Designing an antibody Fv against a winged helix-turn-helix protein

A binder at this site meets two kinds of chemistry side by side. Helices expose hydrophobic side chains among lysines and an arginine, while an adjoining loop offers acidic groups and open backbone. Covering hydrophobic surface is generally favorable, but polar groups that lose their water need new partners. The target is a winged helix-turn-helix domain-containing protein from Thermoplasmata.

Target sequence: MDVSRMFGESAGKVWNYLMERGPSSERKLRRKTKLEEREFFGAVGWLAREDKIAKERNIYMIGKTNLTWEIGSRAGKVWKALSIWGELSEDELSNLLDMERREVLSALGWLAREDKVEFVNNRWRLKEIIE

Starting antibody Fv: VH: QVQLQESGPGLVKPSQTLSLTCSFSGFSLSTTGLYIGWIRQPSGKGLEWLAYISLRDRKYYNPSLKSRLTISKDTSKNQVSLKITSVTAADTAVYFCARVDFGVFDYWGQGTLVTVSS VL: DIQMTQSTSSLSASVGDRVTITCRASQRIGNGLAWYQQKPGKAVKLLIYYASILQSGVPSRFSGSGSGTDYTLTISSLQQEDFATYFCQQLLIFQTTFGQGTKLEIK

Folding the sequences together gives this model.
């Protein structure tokens, strides 16, 4: 599965809903977009990397992101873990980094927006950089 | 400066429970991604990992000892505790605690000797 | 369960020698390996992490190399303070294990 396509499409669904209906709770967004956990939290990380989504408490809205510190710093740790061990599952990342699965998923969405990760056989790894 | 120090009973009788405390300073478990780990070393032997604990109370135990180990923490006091039940002479060792960052034990305590003897 | 083997339990060398200590993993561990130094009565000291990265404050005569299953710690010019026991550790999540140790002694 092309992760950038999966998260980018999910990000579009979340974005369109927020643009049409305004600020919305996590629960409402997931129900109305029909996104599963991976897709939704990956989409949040993707949109945060694009500077297009903000969150206050449990309410998401269109706007310049306030999630860079939260999701961006977690993305750096996920990147480091993948650089050390090669490839890891979501559960391995969650345990190694002491993160909830949703936090790992948003970090992966951020990295996917940067075109840095791929998903093969339920495991995540860094895309090779050609020098 | 990161520091860790172990404290324990020194001597424990067979079949009793060994209780150890790790006090640390220069960092907090509220810093993301850190664990505290326990390692032991019997005299003249190698190092054996025992357990990890994180801020969010994730706990991992050496499978060969899991049924006898309990790790816990008091984050407000910067302390981690380890209990080993039903001790025997095989549990005589120097016990270390260490900070764990991405699996690496980057700072260690000096160790505390525990002898299991009647 | 990943076994770490240090095939040499004791090694004799003289000050100024180049020394290599080896460690083998029973399966691939990538860069998930660290090296430690232990002297009697002293805290254990991290030397090398992620196979080849030197810990802050560790002299540059220490280096680590290897990947996959075979790893080495090298001391380029042995000093008096380097006589100690050296352990490797595999860093795999949930199941970390140590090598048996290699004691470096004065020849």
């Amino acid at each position: 599965m092309d992760v950038s396509r999966m998260f980018g499409e999910s990000a579009g669904k979340v974005w369109n809903y927020l643009m049409e209906r305004g600020p919305s709770s996590e629960r409402k967004l997931r129900r109305k977009t029909k996104l599963e956990e991976r897709e939704f939290f990956g989409a949040v990380g993707w949109l945060a990397r694009e500077d297009k989504i903000a969150k206050e408490r449990n309410i998401y809205m269109i706007g310049k992101t306030n999630l860079t510190w939260e999701i961006g710093s977690r993305a750096g740790k996920v990147w480091k873990a993948l650089s050390i061990w090669g490839e890891l599952s979501e559960d391995e990342l969650s345990n190694l980094l002491d993160m909830e699965r949703r936090e790992v998923l948003s970090a992966l969405g951020w990295l996917a927006r940067e075109d840095k990760v791929e998903f093969v056989n339920n495991r995540w790894r860094l895309k090779e950089i050609i020098e | 400066q990161v520091q860790l120090q172990e404290s324990g009973p020194g001597l424990v009788k067979p079949s009793q429970t060994l209780s150890l405390t790790c006090s640390f300073s220069g960092f907090s478990l509220s810093t993301t991604g850190l664990y505290i780990g326990w390692i032991r070393q019997p005299s003249g032997k190698g190092l054996e990992w025992l357990a990890y604990i994180s801020l969010r109370d994730r706990k991992y135990y050496n499978p060969s000892l899991k049924s006898r180990l309990t790790i816990s923490k008091d984050t407000s006091k910067n302390q981690v505790s380890l209990k080993i039940t039903s001790v025997t002479a095989a549990d005589t060792a120097v016990y270390f605690c260490a900070r764990v960052d991405f699996g690496v034990f980057d700072y260690w305590g000096q160790g505390t000797l525990v002898t299991v003897s009647s | 369960d990943i076994q770490m083997t240090q095939s040499t339990s004791s090694l004799s060398a003289s000050v100024g020698d180049r020394v290599t200590i080896t460690c083998r993993a029973s399966q691939r561990i990538g860069n998930g390996l660290a090296w430690y130094q232990q002297k009697p009565g002293k805290a254990v000291k991290l030397l090398i992490y992620y196979a080849s990265i030197l810990q802050s404050g560790v002299p540059s005569r220490f280096s680590g190399s290897g990947s996959g299953t075979d790893y080495t710690l090298t001391i380029s010019s042995l000093q008096q303070e380097d006589f100690a026991t050296y352990f490797c550790q595999q860093l795999l999540i949930f199941q970390t294990t140590f090598g048996q140790g290699t004691k470096l002694e004065i020849k």

All structures and binding changes here are computed rather than measured. Binder residues carry H: for the heavy chain or L: for the light chain, and target residues have no prefix. Numbering runs sequentially along each chain instead of following an antibody scheme.

At the start, CDR-H2 faces the target around N95 and D98, H:F102 in CDR-H3 lies among K77, K80, A81, I84 and L97, and the light chain meets I84, W85, E92 and N95.

Applied to the starting design, L:I93P is predicted to be binding-neutral. This CDR-L3 isoleucine rests against E92, whereas proline rests against L96. Trading one neighbor for another brings no evident gain, so isoleucine stays.

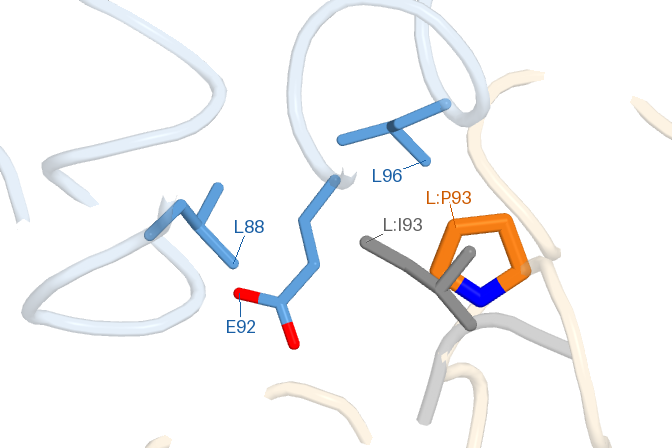
L:I93P beside target L88, E92 and L96, with the old side chain gray, the new one orange and target residues blue. The close-ups each come from a single predicted structure, whose polar contacts are dashed; some don't hold up in repeat predictions, and the text doesn't count them.

The L:I93L variant is expected to keep about the affinity of the starting design. Leucine, an isomer branched one carbon farther out, gives up E92 and finds no stable partner. That contact seems to contribute little in this setting, and the replacement is not kept.

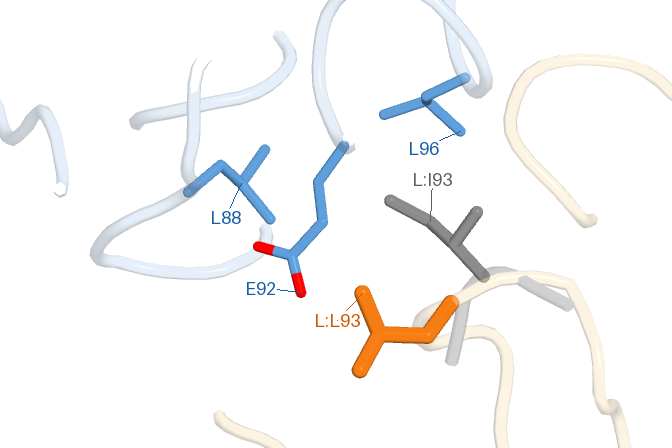
L:I93L with target L88, E92 and L96.

Within the binder, combining H:Y35N, H:R58H and L:L92E greatly decreases predicted affinity. Beforehand, H:Y35 in CDR-H1 hydrogen-bonds to the N95 backbone, and L:L92 in CDR-L3 grazes W85. H:R58 in CDR-H2 forms a salt bridge with D98 and hydrogen bonds with S94, N95 and the M99 backbone. Shorter heavy-chain side chains might fail to reach these partners, but the variant cannot be placed reliably on the target, so its contacts are unknown. It is discarded.

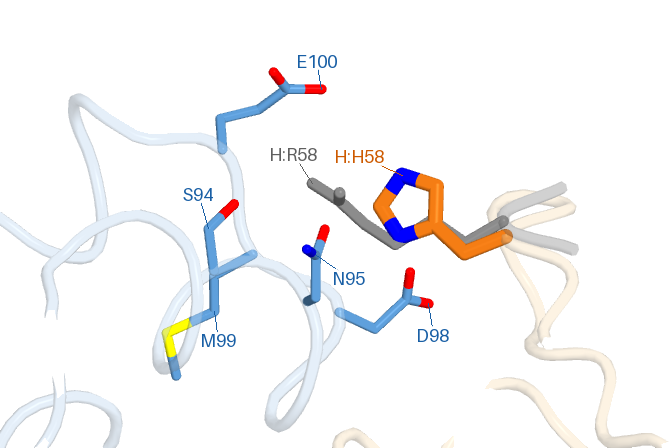
H:R58H with target S94, N95, D98, M99 and E100.

Applied to the starting design, H:G103M favors binding in the model. The CDR-H3 glycine only brushes L96, while methionine settles against both W85 and L96. The L:L91 backbone also gains a hydrogen bond to W85. A flexible, nonpolar side chain probably fills space that glycine leaves empty. This becomes the best design so far.

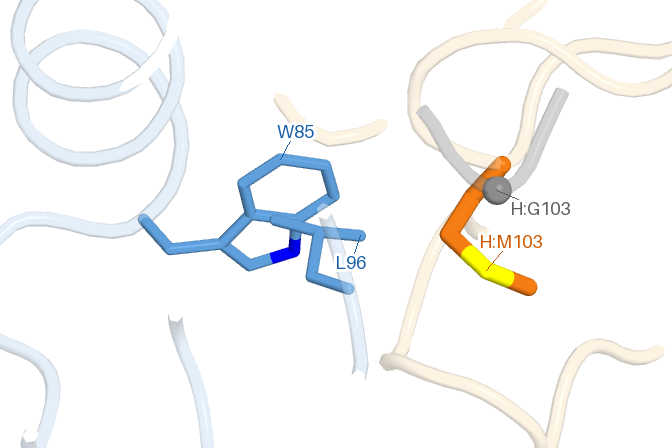
H:G103M with target W85 and L96.

The variant with H:T32S and L:F94G is predicted to lose affinity. H:T32 in CDR-H1 bonds to K77 through its backbone and leans on M99, but serine keeps only faint contacts. In CDR-L3, glycine removes the ring that covers N95 and L96. L:I93 moves against N95 as H:R58 loses its packing there. Both replacements trim nonpolar surface, a plausible cause of the loss, and neither is kept.

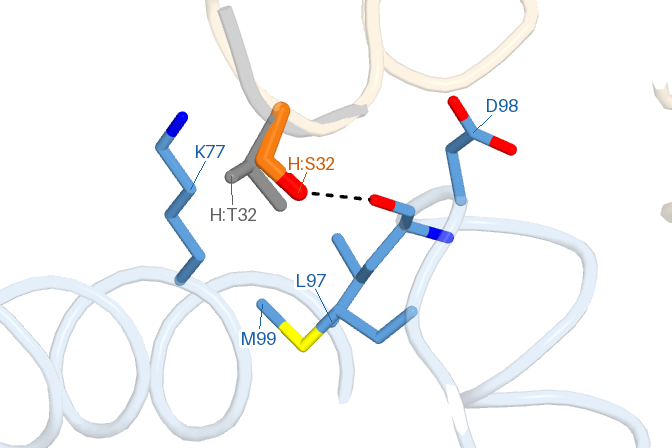
H:T32S with target K77, L97, D98 and M99.

Within the binder, H:L55I sharply decreases computed affinity. The backbone of this CDR-H2 leucine hydrogen-bonds to D98, whereas isoleucine hardly reaches it, and H:F102 loses contact with I84. Branching next to the backbone may disturb the loop, although the contacts do not fully explain so large an effect. Leucine stays.

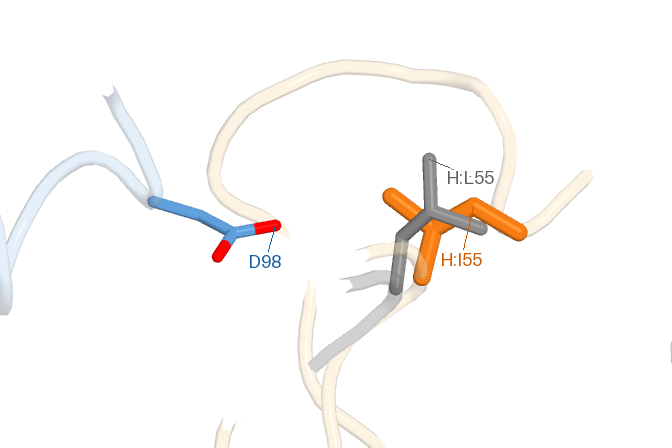
H:L55I with target D98.

Applied to the best design so far, L:G32L with L:I93L is predicted to favor binding. In CDR-L1, a glycine with no stable partner becomes a leucine lying against W85. At L:93, isoleucine by now touches W85 and L96, and leucine keeps these while adding E92. Fuller burial of W85 is a reasonable explanation. L:I93L alone is neutral in the starting design, but that design lacks H:M103, so the credit here cannot be divided. Both are carried forward.

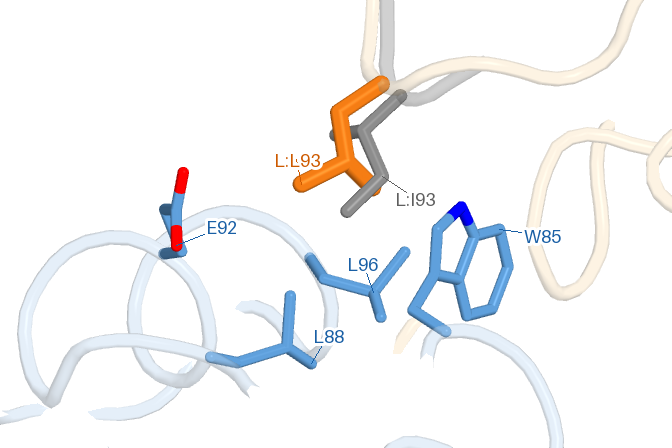
L:I93L with target W85, L88, E92 and L96.

The variant combining H:G33P, H:L55R and H:R58S is expected to lose a great deal of affinity. Proline removes the backbone-to-backbone hydrogen bond between H:G33 in CDR-H1 and L97, perhaps because it lacks an amide hydrogen and restricts the loop. H:R55 and H:S58 only skim D98, losing their predecessors' polar bonds, and H:T32 no longer packs against K77 or M99. The heavy chain's fit appears to loosen broadly, and the set is dropped.

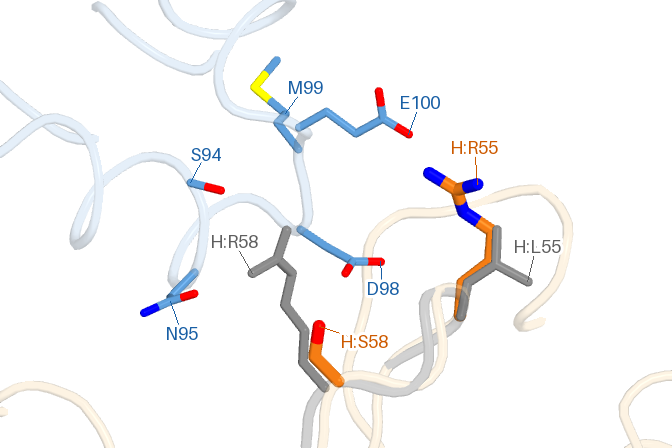
H:R58S and H:L55R with target S94, N95, D98, M99 and E100.

Within the binder, L:Y50V leaves predicted affinity essentially unaltered. Tyrosine and valine at this CDR-L2 position both meet I84, and with valine present H:F102 and L:L32 touch it too. Neighbors may make up for the smaller side chain. The best design so far retains tyrosine.

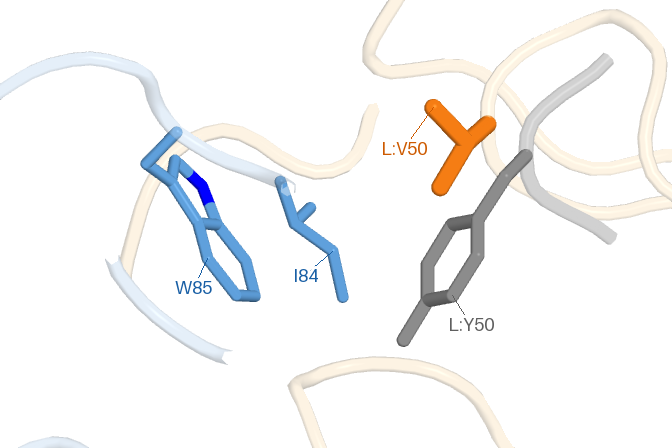
L:Y50V with target I84 and W85.

Applied to the best design so far, H:Y35L with L:L93I disfavors binding in the model. Leucine has no hydroxyl to maintain the bond from H:Y35 to the N95 backbone, and the return to L:I93 gives up E92 while keeping W85 and L96. H:R58 gains a bond to the S94 backbone but stops packing against N95, H:G33 loses its bond to L97, and H:T32 leaves M99. The cost may thus extend beyond the replaced residues. Neither replacement is kept.

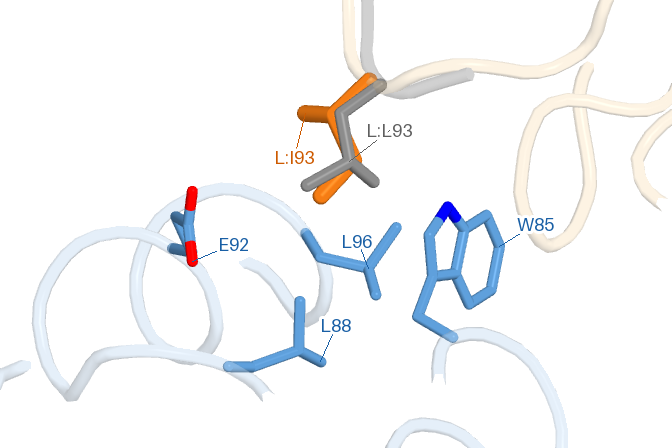
L:L93I with target W85, L88, E92 and L96.

The variant with H:G33N, H:R56N and L:F94Y is predicted to lose affinity by a wide margin. It alters the glycine bonded to L97, a CDR-H2 arginine that contacts D98 and forms a salt bridge with E103, and the ring over N95 and L96. No trustworthy bound arrangement emerges, so crowding, lost charge pairing and an awkwardly buried hydroxyl remain only possibilities. The variant is set aside.

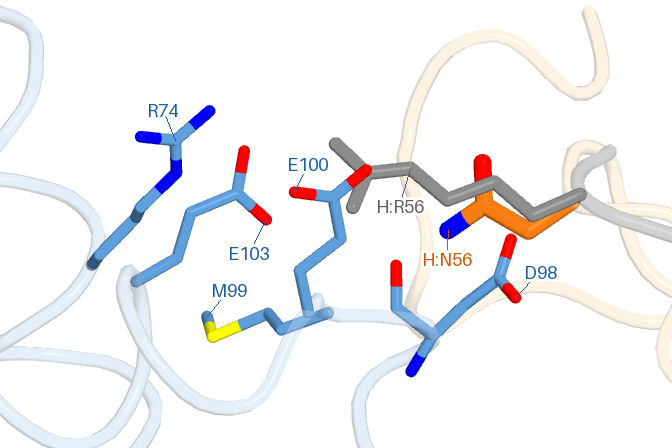
H:R56N, with the variant laid onto the earlier design's pose, beside target R74, D98, M99, E100 and E103.

Within the binder, H:Y60F, H:F102Y and L:N31I together increase computed affinity. H:Y102 keeps the ring's contacts with K80, A81, W85 and L97, and exchanges packing against K77 for a hydrogen bond to its backbone. H:T32 also stops packing against K77. In CDR-H2, H:F60 still rests on N95 without tyrosine's hydrogen bond, while in CDR-L1, L:I31 just reaches I84 where asparagine has no stable partner. Anchoring a well-packed ring with a hydroxyl could explain the gain, but no replacement is isolated. All three enter the best design so far.

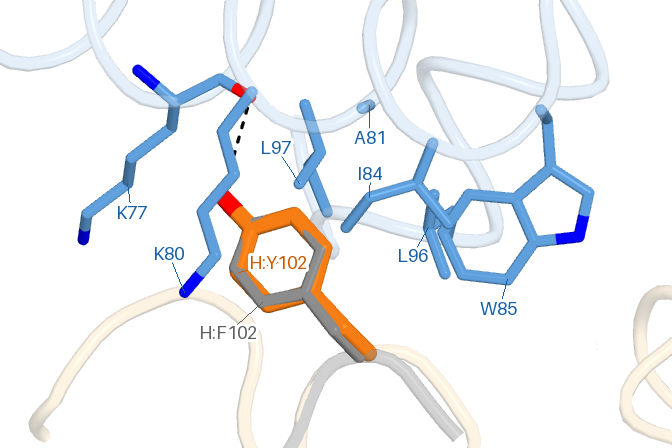
H:F102Y with target K77, K80, A81, I84, W85, L96 and L97.

Applied to the best design so far, H:G33E, H:R58E and L:L32I are predicted to strongly disfavor binding. The original residues bond to the L97 backbone, pair with D98, and cover I84 and W85, respectively. New carboxylates near D98 and E100 would be expected to meet repulsion, but the variant's placement is too uncertain to show new contacts. None is carried forward.

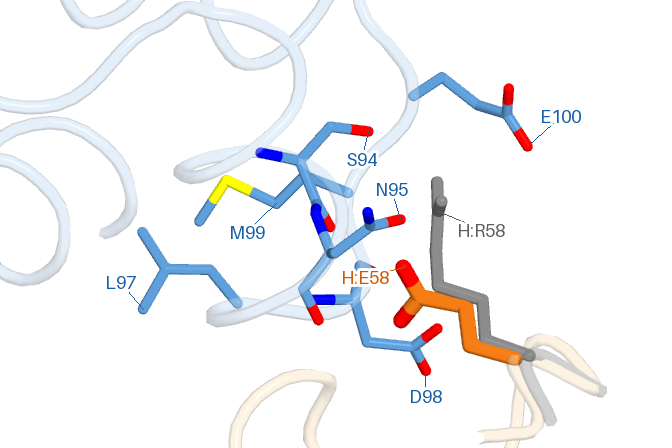
H:R58E, with the variant laid onto the earlier design's pose, beside target S94, N95, L97, D98, M99 and E100.

The variant with H:R56S, H:Y102L and L:L32F is expected to lose affinity. H:S56 hydrogen-bonds to D98 but cannot form the salt bridge to E103. H:L102 holds K80 and W85 while losing A81, L97 and the K77 backbone bond. L:F32 covers I84 and W85 as leucine does, and the backbone bond to W85 shifts from L:L91 to L:L92. The heavy-chain losses seem the likelier cause, and the set is dropped.

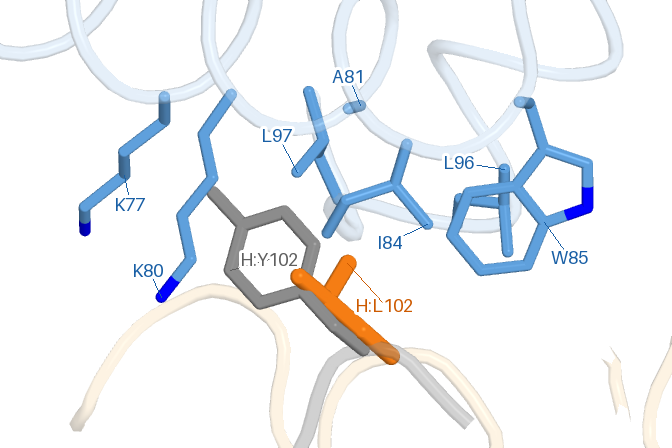
H:Y102L with target K77, K80, A81, I84, W85, L96 and L97.

Within the binder, H:Y102W with L:L32A greatly decreases modelled affinity. Tryptophan extends its packing to K77, I84 and L96, but the K77 backbone bond disappears. L:A32 leaves I84 and scarcely meets W85. Although L:I31 and L:Y50 pick up contact with those residues, H:M103 loses L96 and H:T32 loses its bond to K77. The larger ring may displace its neighbors while alanine leaves a gap, so touching more residues need not mean fitting better. Neither is kept.

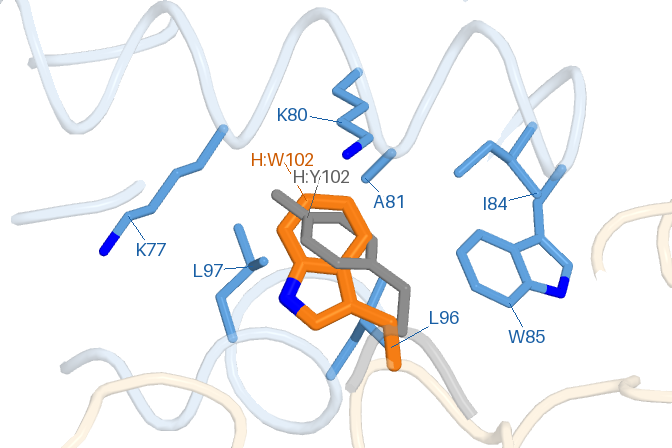
H:Y102W with target K77, K80, A81, I84, W85, L96 and L97.

Applied to the best design so far, H:Y102F with L:Y50R is predicted to disfavor binding. Phenylalanine preserves the ring's packing and adds I84, but cannot bond to the K77 backbone. L:R50 still meets I84, now bringing a charge to a hydrophobic neighbor. Either could be costly, despite new H:R56 bonds to E100 and the D98 backbone. The result fits a useful role for the H:Y102 hydroxyl without proving it, and both tyrosines stay.

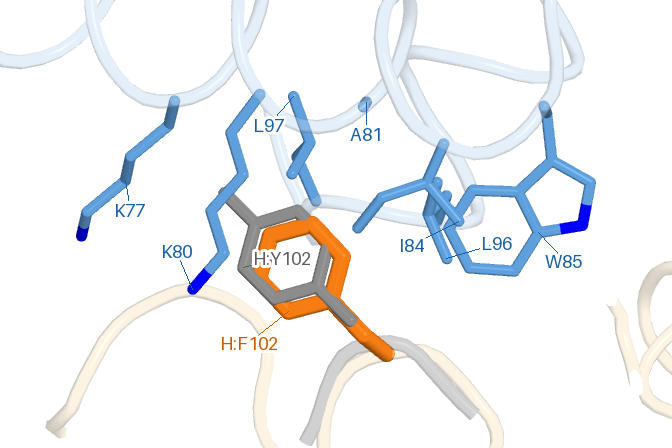
H:Y102F with target K77, K80, A81, I84, W85, L96 and L97.

The variant with H:R58N and L:L32T is expected to keep roughly the affinity of the best design so far. Asparagine reduces the arginine's network around S94, N95, D98 and M99 to a hydrogen bond with D98, and H:T32 loses M99. Threonine, like leucine, touches I84 and W85. The H:R58 salt bridge therefore seems dispensable here, perhaps because D98 still has a polar partner. With no clear gain, the pair is not adopted.

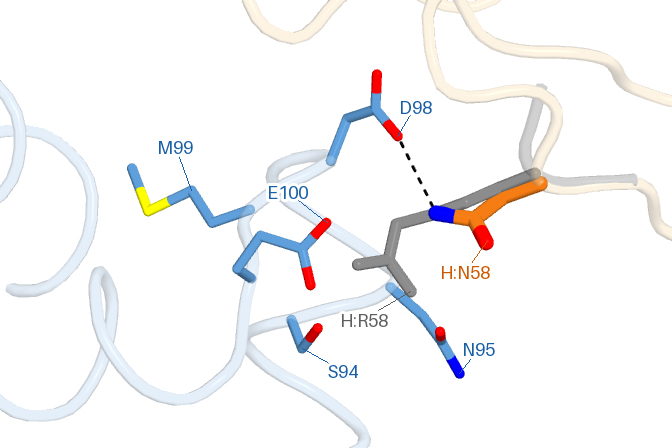
H:R58N with target S94, N95, D98, M99 and E100.

The overall best design carries H:Y60F, H:F102Y, H:G103M, L:N31I, L:G32L and L:I93L. It is predicted to bind far better than the start, and its interface is modelled with confidence.

Final sequence: VH: QVQLQESGPGLVKPSQTLSLTCSFSGFSLSTTGLYIGWIRQPSGKGLEWLAYISLRDRKFYNPSLKSRLTISKDTSKNQVSLKITSVTAADTAVYFCARVDYMVFDYWGQGTLVTVSS VL: DIQMTQSTSSLSASVGDRVTITCRASQRIGILLAWYQQKPGKAVKLLIYYASILQSGVPSRFSGSGSGTDYTLTISSLQQEDFATYFCQQLLLFQTTFGQGTKLEIK

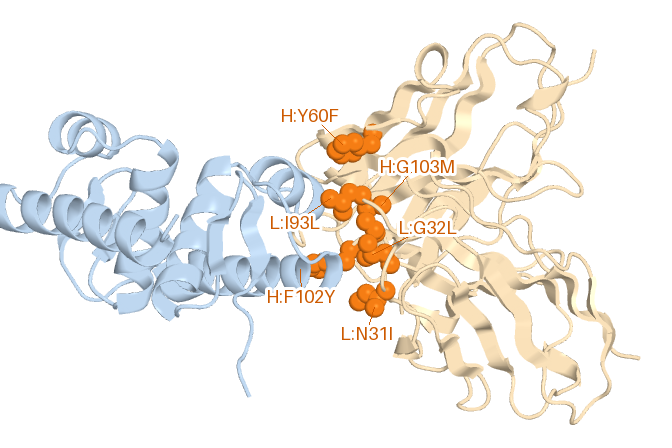
The whole final complex, with the target pale blue, the binder pale orange and side chains that differ from the start as orange spheres.

For this target, the predictions favor close nonpolar packing over I84, W85 and L96. Methionine at H:103 has the clearest support, because it helps as a lone replacement. Leucines at L:32 and L:93 help as a pair, and L:F94 extends the cover to N95. L:32 seems to need enough side chain to reach W85, with threonine tolerated in the combination tried, while L:50 accepts tyrosine or valine. At H:102 the favored residue is tyrosine, which packs among K80, A81, W85 and L97 and bonds to the K77 backbone. Its alternatives fare worse, though always alongside other replacements.

Along N95 to E103, the predictions favor preserving the heavy chain's polar fit: backbone bonds from H:G33 and H:L55, hydroxyls at H:Y35 and H:S54, arginine at H:56, and a hydrogen-bond donor for D98 at H:58, whether arginine or asparagine. They argue directly against isoleucine at H:55. Less directly, through combined replacements, they argue against replacing H:G33, placing acidic side chains opposite the acidic loop, and cutting packing residues down to glycine or alanine.